# Substitutions in an antibody Fv against a DUF1801 domain protein

The binder covers a largely helical surface, with adjoining loops, on a DUF1801 domain-containing protein from the Bacteroidota/Chlorobiota group. Nonpolar side chains lie there beside a cluster of acidic ones. All structures here are computed, and each verdict on binding comes from those models rather than from measurement.

Target: MTILDQYLKTIPASHHELVQFLDSVITGAAPMLTSSLKWSNLTYGASKNACAIVTHKNHVNLQFFQGAHLNDPQSLLMGTGKDMRHIKYASVDEIDAEYVAILLHQAISR

Starting design: VH: QVQLQQPGTELVKPGASVKLSCKASGYNFLFFKMHWVKQRPGQGLEWIGHIRPINGKTNYNEKFKRMATLTVDKSSSTAYMQLSSLTSEDSAVYYCARLVVGGYPEGNYWGQGTSVTVSS VL: EIQMTQTTSSLSASLGDRVTISCRASQDIGVFFNWYQQKPDGTVKLLIYYAKDLASGVPSRFSGSGSGTDYSLTISNLEQEDIATYFCQQFLKLPRTFGGGTKLEIK

In silico complex, binder last:
Amino acid sequence: MTILDQYLKTIPASHHELVQFLDSVITGAAPMLTSSLKWSNLTYGASKNACAIVTHKNHVNLQFFQGAHLNDPQSLLMGTGKDMRHIKYASVDEIDAEYVAILLHQAISR
Amino acid sequence: QVQLQQPGTELVKPGASVKLSCKASGYNFLFFKMHWVKQRPGQGLEWIGHIRPINGKTNYNEKFKRMATLTVDKSSSTAYMQLSSLTSEDSAVYYCARLVVGGYPEGNYWGQGTSVTVSS
Amino acid sequence: EIQMTQTTSSLSASLGDRVTISCRASQDIGVFFNWYQQKPDGTVKLLIYYAKDLASGVPSRFSGSGSGTDYSLTISNLEQEDIATYFCQQFLKLPRTFGGGTKLEIK
């Protein structure tokens, strides 16, 4: 049983396709990252945490721990915290895999 | 293993339209944008636009918006570009490309290009 | 729209030479910059992404540098197979734009 499979068991089935697609985008863009469950979220990191999938009742967030410091030319990052930012997704068709890879590359480099 | 298959040549008359195909294989077609690029003989590369196969949403270079139309057929993993009202200036090689950079899967793959010749 | 300028349209060099190709952006594009190689048969491949990272399978004699607006591609120890046209590209903003290309020939 993978970490992804463990995470999926903790969230509503209505979000499984969306989370599975986000996982494939993250692992495809950054194969050096490993996943774990932290704070009940699917968290991806190496020496530091880079991003996490955070599931809510009606949407799924891709969270960037250092999101405030990323170059975000499409202005997709949301949030008011000191460092943390996220992108909100309601469906698979909202996910821009190329842009996620751009943000993730920056997050890994920090 | 990733392949983008394009027909080699198309001959068309001025004022006509042509529909160019790009058949993708070796990856999940729905997950990645398909880009189209024009190259006139002996000239540089021009980005025409891209389409997101999962939802059909497009972005066009303003220079091409009035003459190019991007579509996909999800069931055959094929992207299309229709070029309309062609003139001799539209004679070029037209590439389809998956332009993912960095990370995995590295996915910068180009088709072999379709040479379109517009002649009277 | 962001203009990408390669002022040198063609370049001749000898086998074994060190060659540098330049590209300038009309505004700051950071790391959102690529180099492509187009062989004489029309085949296009990514060489360098994010200004300085080598694409898979690209020989270590290729390197990229620069940031902001000024970028360079360097080929050390030039080989016959390096005969090609080299294009820069920005991908910070749409439309994606390419430089005019620099054609490299071996003397």

HC and LC mark the binder's heavy and light chains, each numbered sequentially. Every variant is built on, and compared with, the incumbent, the best design so far.

## Variant 1: HC K to Y at position 33 and Y to T at position 104

What follows from changing CDR-H1 and CDR-H3 together?

Prediction: The modelled interface deteriorates. HC K33 forms salt bridges with target D96 and E98, while HC Y104 rests against target G28 and P31. The variant gives up both a charge and a broad ring, and has no reliable pose. Either loss could be responsible.

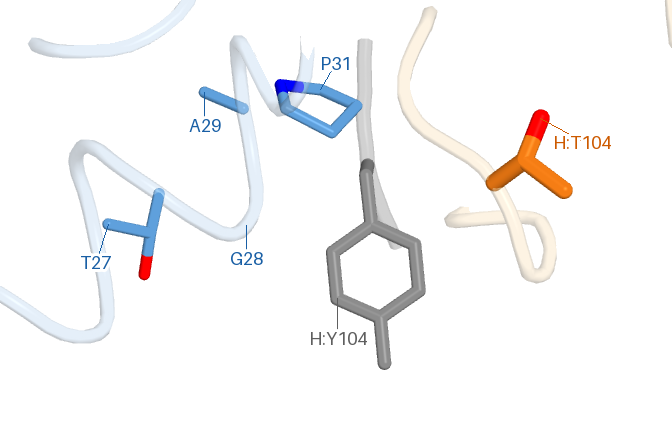
HC Y to T at position 104, overlaid on the incumbent's pose near target G28 and P31, with the old side chain gray, the new one orange and target residues blue. In every panel, a dashed line is a polar contact in that particular model; the text goes by what most predictions agree on, which may be fewer bonds.

## Variant 2: HC I to R at position 54

How does arginine fare here in CDR-H2?

Prediction: The modelled interface deteriorates, so the starting design stays. HC I54 lies against target V92 and D93, whereas the variant cannot be placed with confidence. Despite the nearby acid, a compact nonpolar side chain may fit better.

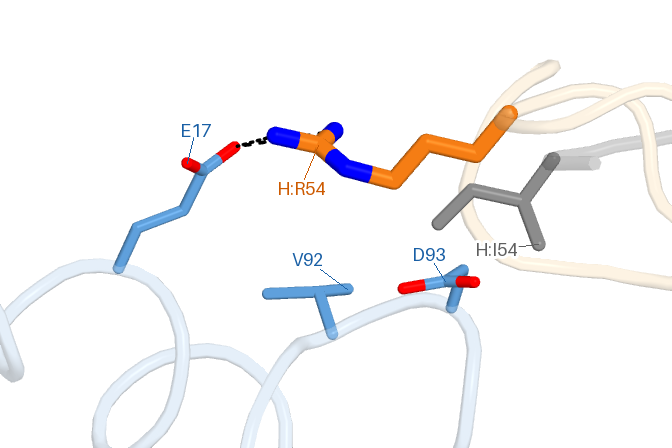
HC I to R at position 54, with target E17, V92 and D93.

## Variant 3: HC V to H at position 100 and G to I at position 102

What do two larger CDR-H3 residues do?

Prediction: Together they make the modelled interface deteriorate. HC V100 touches target E98, and HC G102 has no consistent partner. The variant's pose is uncertain. Crowding is possible, but neither substitution can be singled out.

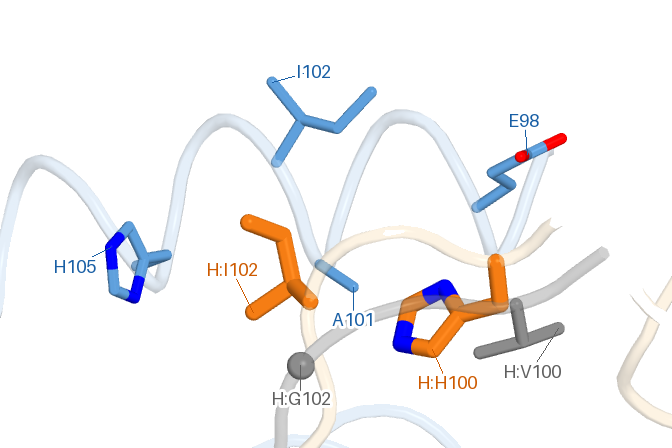
HC V to H at position 100 and G to I at position 102, with target E98, A101, I102 and H105.

## Variant 4: HC Y to R at position 104

What happens when a charge replaces this CDR-H3 ring?

Prediction: Deterioration of the modelled interface follows, and no dependable pose emerges. Target G28 and P31 plausibly suit tyrosine's flat face while offering arginine no opposite charge.

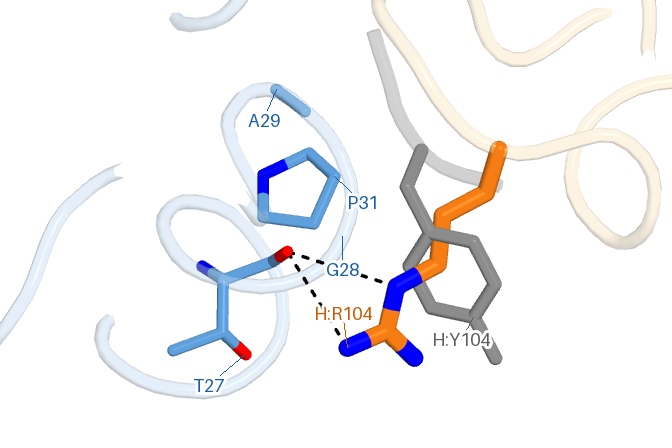
HC Y to R at position 104, with target T27, G28, A29 and P31.

## Variant 5: HC V to L at position 101

Does one extra carbon in CDR-H3 matter?

Prediction: The modelled interface improves, making this the incumbent. Neither side chain steadily touches the target, so the effect may be indirect. HC F31 gains target V92, LC F32 trades target N71 for Q106, and LC Y50 hydrogen-bonds to the backbone of target A101. HC N55 and V100 lose their packing on target D93 and E98, respectively.

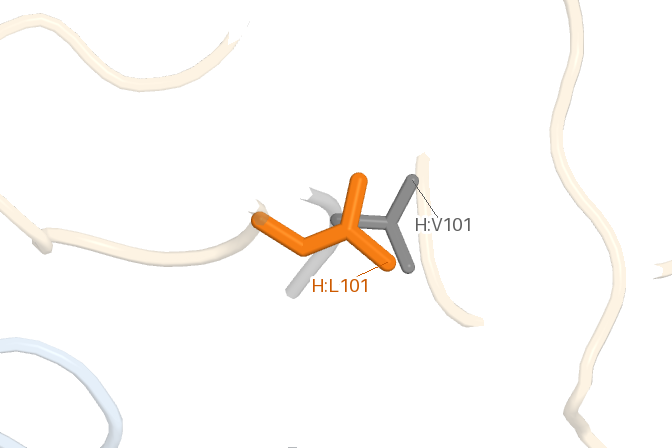
HC V to L at position 101, with no target residue near enough to draw.

## Variant 6: HC F to N at position 32 and LC Y to D at position 50

How do small polar replacements fare in CDR-H1 and CDR-L2?

Prediction: The modelled interface deteriorates sharply. HC F32 covers target A97, while LC Y50 meets target H105 and bonds to the backbone of A101. With both rings gone, no trustworthy pose remains, though this pair cannot show which loss matters.

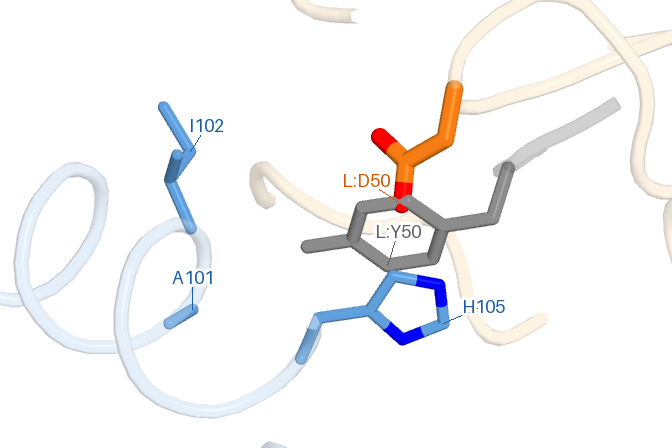
LC Y to D at position 50, with target A101, I102 and H105.

## Variant 7: LC F to Y at position 32 and Y to R at position 50

What comes of a hydroxyl in CDR-L1 and a charge in CDR-L2?

Prediction: A large deterioration of the modelled interface results, leaving the pose unresolved. In the incumbent, LC F32 contacts target I102 and Q106, and LC Y50 contacts target A101 and H105. Either the hydroxyl or the arginine may be hard to accommodate along this helix.

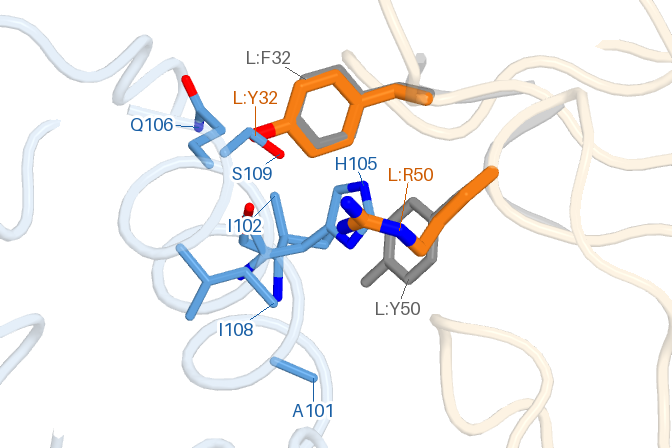
LC F to Y at position 32 and Y to R at position 50, overlaid on the incumbent's pose near target A101, I102, H105 and Q106.

## Variant 8: HC F to L at position 31 and R to K at position 52

What do conservative changes in CDR-H1 and CDR-H2 bring?

Prediction: The modelled interface improves, and both carry forward. HC L31 keeps target F21 and trades V92 for V25, still an all-nonpolar match. HC K52 retains arginine's hydrogen bonds to the backbone of target D93 and I95, without its packing on D96. LC F32 regains target N71, and LC Y50 loses its bond to target A101. The credit belongs to the pair.

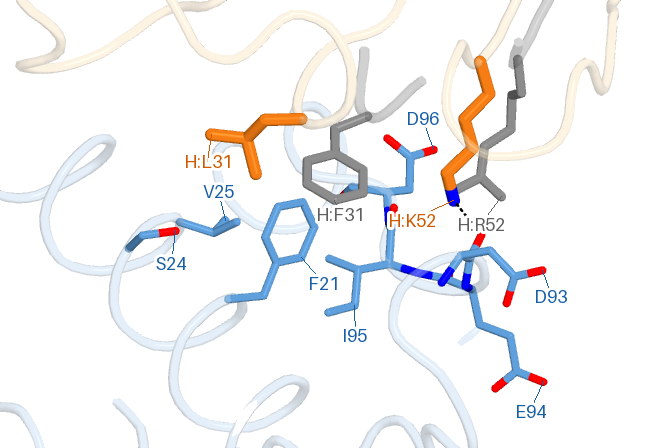
HC F to L at position 31 and R to K at position 52, with target F21, V25, D93 and I95.

## Variant 9: HC L to G at position 30

What if this CDR-H1 side chain is removed?

Prediction: The modelled interface holds about level, and the incumbent stays. HC L30 only grazes target F21, so probably little is lost when glycine makes no steady contact. HC Y104 also leaves target A29.

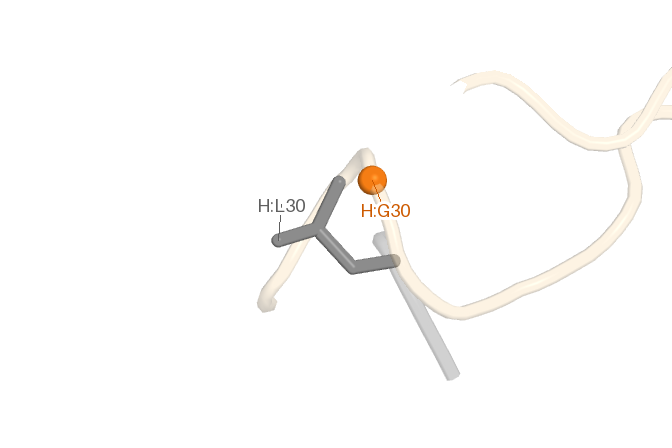
HC L to G at position 30, with no target residue near enough to draw.

## Variant 10: HC K to N at position 52

How does a shorter, neutral residue fare in CDR-H2?

Prediction: The modelled interface deteriorates greatly, with no reliable placement. Lysine and arginine both reach the backbone of target D93 and I95. Asparagine probably lacks the length, and it brings no positive charge to this acidic stretch.

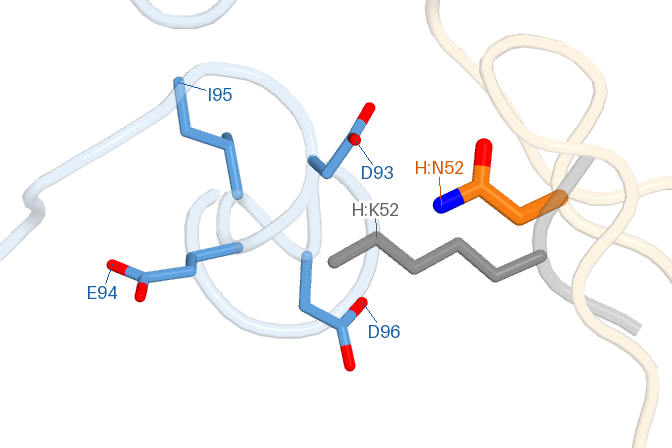
HC K to N at position 52, with target D93, E94, I95 and D96.

## Variant 11: HC F to Y at position 32

What does a hydroxyl on this CDR-H1 ring do?

Prediction: With tyrosine the modelled interface improves, giving a new incumbent. Both rings sit against target A97, no new hydrogen bond appears, and HC Y104 loses target A29. The contacts do not explain the gain.

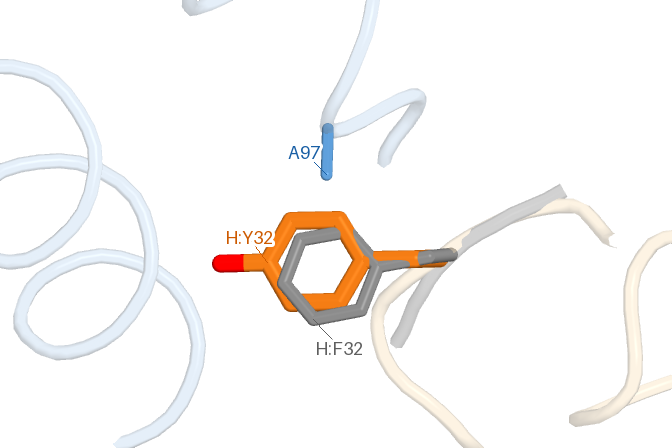
HC F to Y at position 32, with target A97.

## Variant 12: HC I to R at position 54 and P to S at position 105

What happens when this arginine accompanies a CDR-H3 serine?

Prediction: The modelled interface deteriorates. HC R54 forms a salt bridge with target E17 and keeps F21 and V92, but loses D93. HC S105 drops proline's faint contact with target P31. Elsewhere, HC K33 pairs with target E98 and HC Y104 meets target M32. New salt bridges evidently need not mean a better design, although serine's share is unknown.

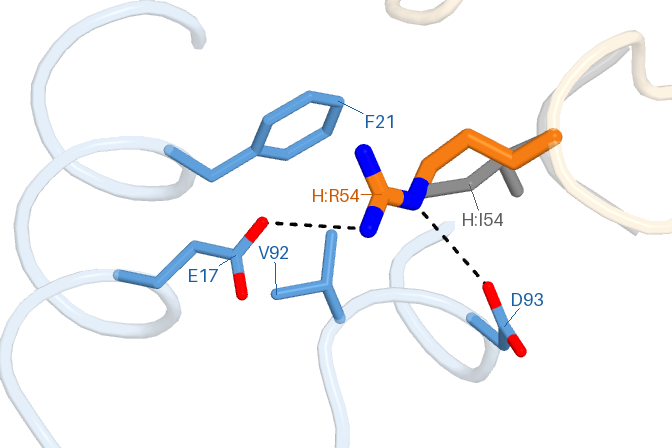
HC I to R at position 54, with target E17, F21, V92 and D93.

## Variant 13: HC N to S at position 55 and LC L to Y at position 92

How do a smaller CDR-H2 residue and a larger CDR-L3 residue combine?

Prediction: The modelled interface is essentially unchanged, so neither is kept. HC S55 adds a hydrogen bond to target D93, and LC Y92 covers target P73 as leucine does. HC K57 and K33 gain salt bridges with target D93 and E98, respectively. Solvent exposure may limit what these polar contacts contribute.

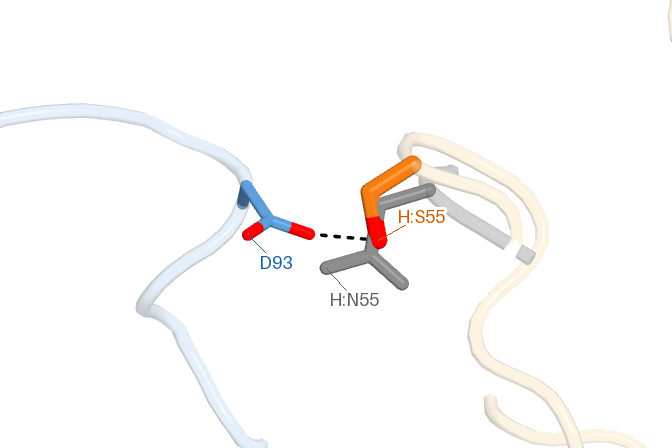
HC N to S at position 55, with target D93.

## Variant 14: HC G to P at position 103 and LC Y to D at position 50

What results from proline in CDR-H3 with aspartate in CDR-L2?

Prediction: The modelled interface improves, and the pair joins the incumbent. HC P103 meets target H105, where glycine has no steady contact. LC D50 only brushes H105 and loses tyrosine's bond to the backbone of target I102. The HC L101 backbone now bonds to H105, and HC Y104 gains target P31. Proline may stiffen the loop usefully, but its effect is not isolated. Aspartate, also present in variant 6, is at least tolerated here.

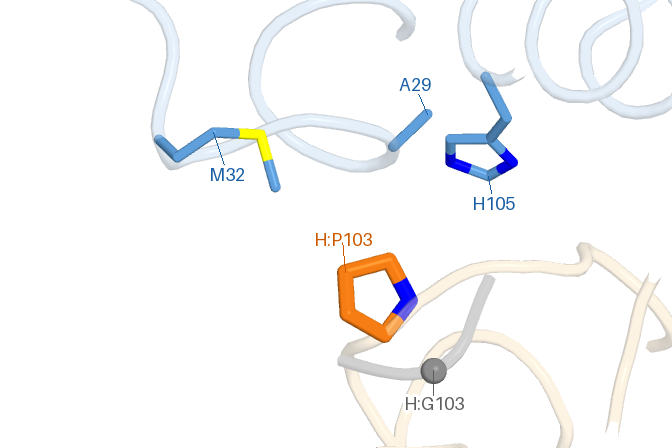
HC G to P at position 103, with target A29, M32 and H105.

## Variant 15: HC G to S at position 102 and LC F to M at position 32

What do serine in CDR-H3 and methionine in CDR-L1 bring?

Prediction: The modelled interface improves, and both are retained. Glycine skims target H105, whereas HC S102 bonds to the backbone of target G28 and touches A29. Flexible LC M32 keeps target N71 and I102 but releases P73. HC L31, Y32 and L101 gain target V92, F21 and I102, respectively, while HC I54 loses V92 and HC L101 loses its bond to H105. Either substitution could drive the gain.

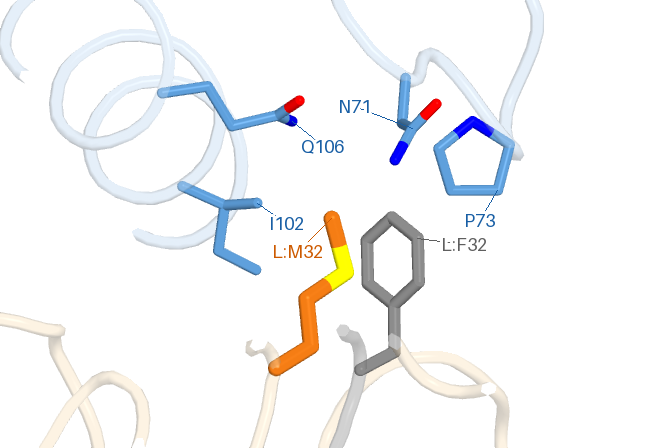
LC F to M at position 32, with target N71, P73, I102 and Q106.

## Variant 16: LC L to Y at position 94

What does an added ring in CDR-L3 do?

Prediction: The modelled interface stays much the same, as does the incumbent. Leucine has no regular partner, and tyrosine only just reaches target Q74 and E98. LC R96 loses its salt bridge with target E98, possibly offsetting any benefit.

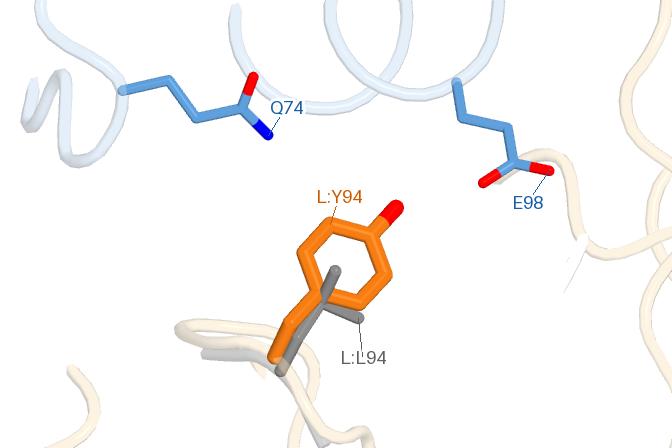
LC L to Y at position 94, with target Q74 and E98.

## The resulting design

Variant 15 is best overall, with a confidently modelled interface that improves greatly on the start. It carries HC L31, Y32, K52, L101, S102 and P103, plus LC M32 and D50.

Final design: VH: QVQLQQPGTELVKPGASVKLSCKASGYNFLLYKMHWVKQRPGQGLEWIGHIKPINGKTNYNEKFKRMATLTVDKSSSTAYMQLSSLTSEDSAVYYCARLVLSPYPEGNYWGQGTSVTVSS VL: EIQMTQTTSSLSASLGDRVTISCRASQDIGVMFNWYQQKPDGTVKLLIYDAKDLASGVPSRFSGSGSGTDYSLTISNLEQEDIATYFCQQFLKLPRTFGGGTKLEIK

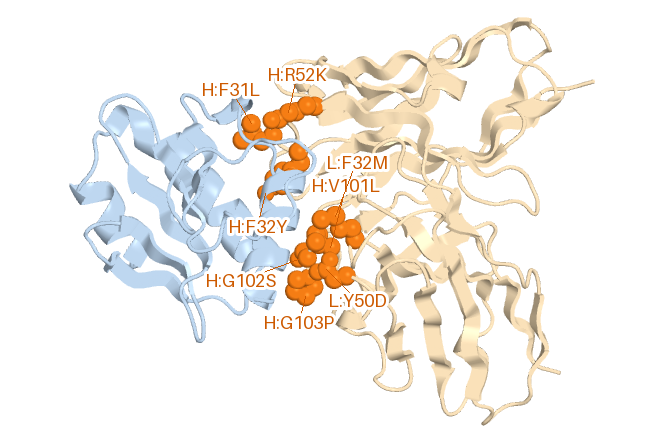
The whole final complex, with the target pale blue, the binder pale orange and substituted side chains as orange spheres.

## What this target wants

At the target's acidic stretch, the predictions favor positive charges and hydrogen-bond donors. HC K33 pairs with target D96, HC H35 and LC R96 engage target E98, and a long basic residue at HC 52 reaches the backbone of target D93 and I95.

Around this, they favor nonpolar or aromatic cover: HC L31 and Y32 over target F21, V92 and A97; HC L101 and LC M32, F91 and framework Y49 along target A101, I102 and H105; and HC P103 and Y104 by target P31. Small, polar HC S102 suits the backbone of target G28, though it is tested only in a pair.

The predictions argue against asparagine at HC 52 and arginine at HC 54 or 104. Salt bridges added for their own sake bring no dependable gain.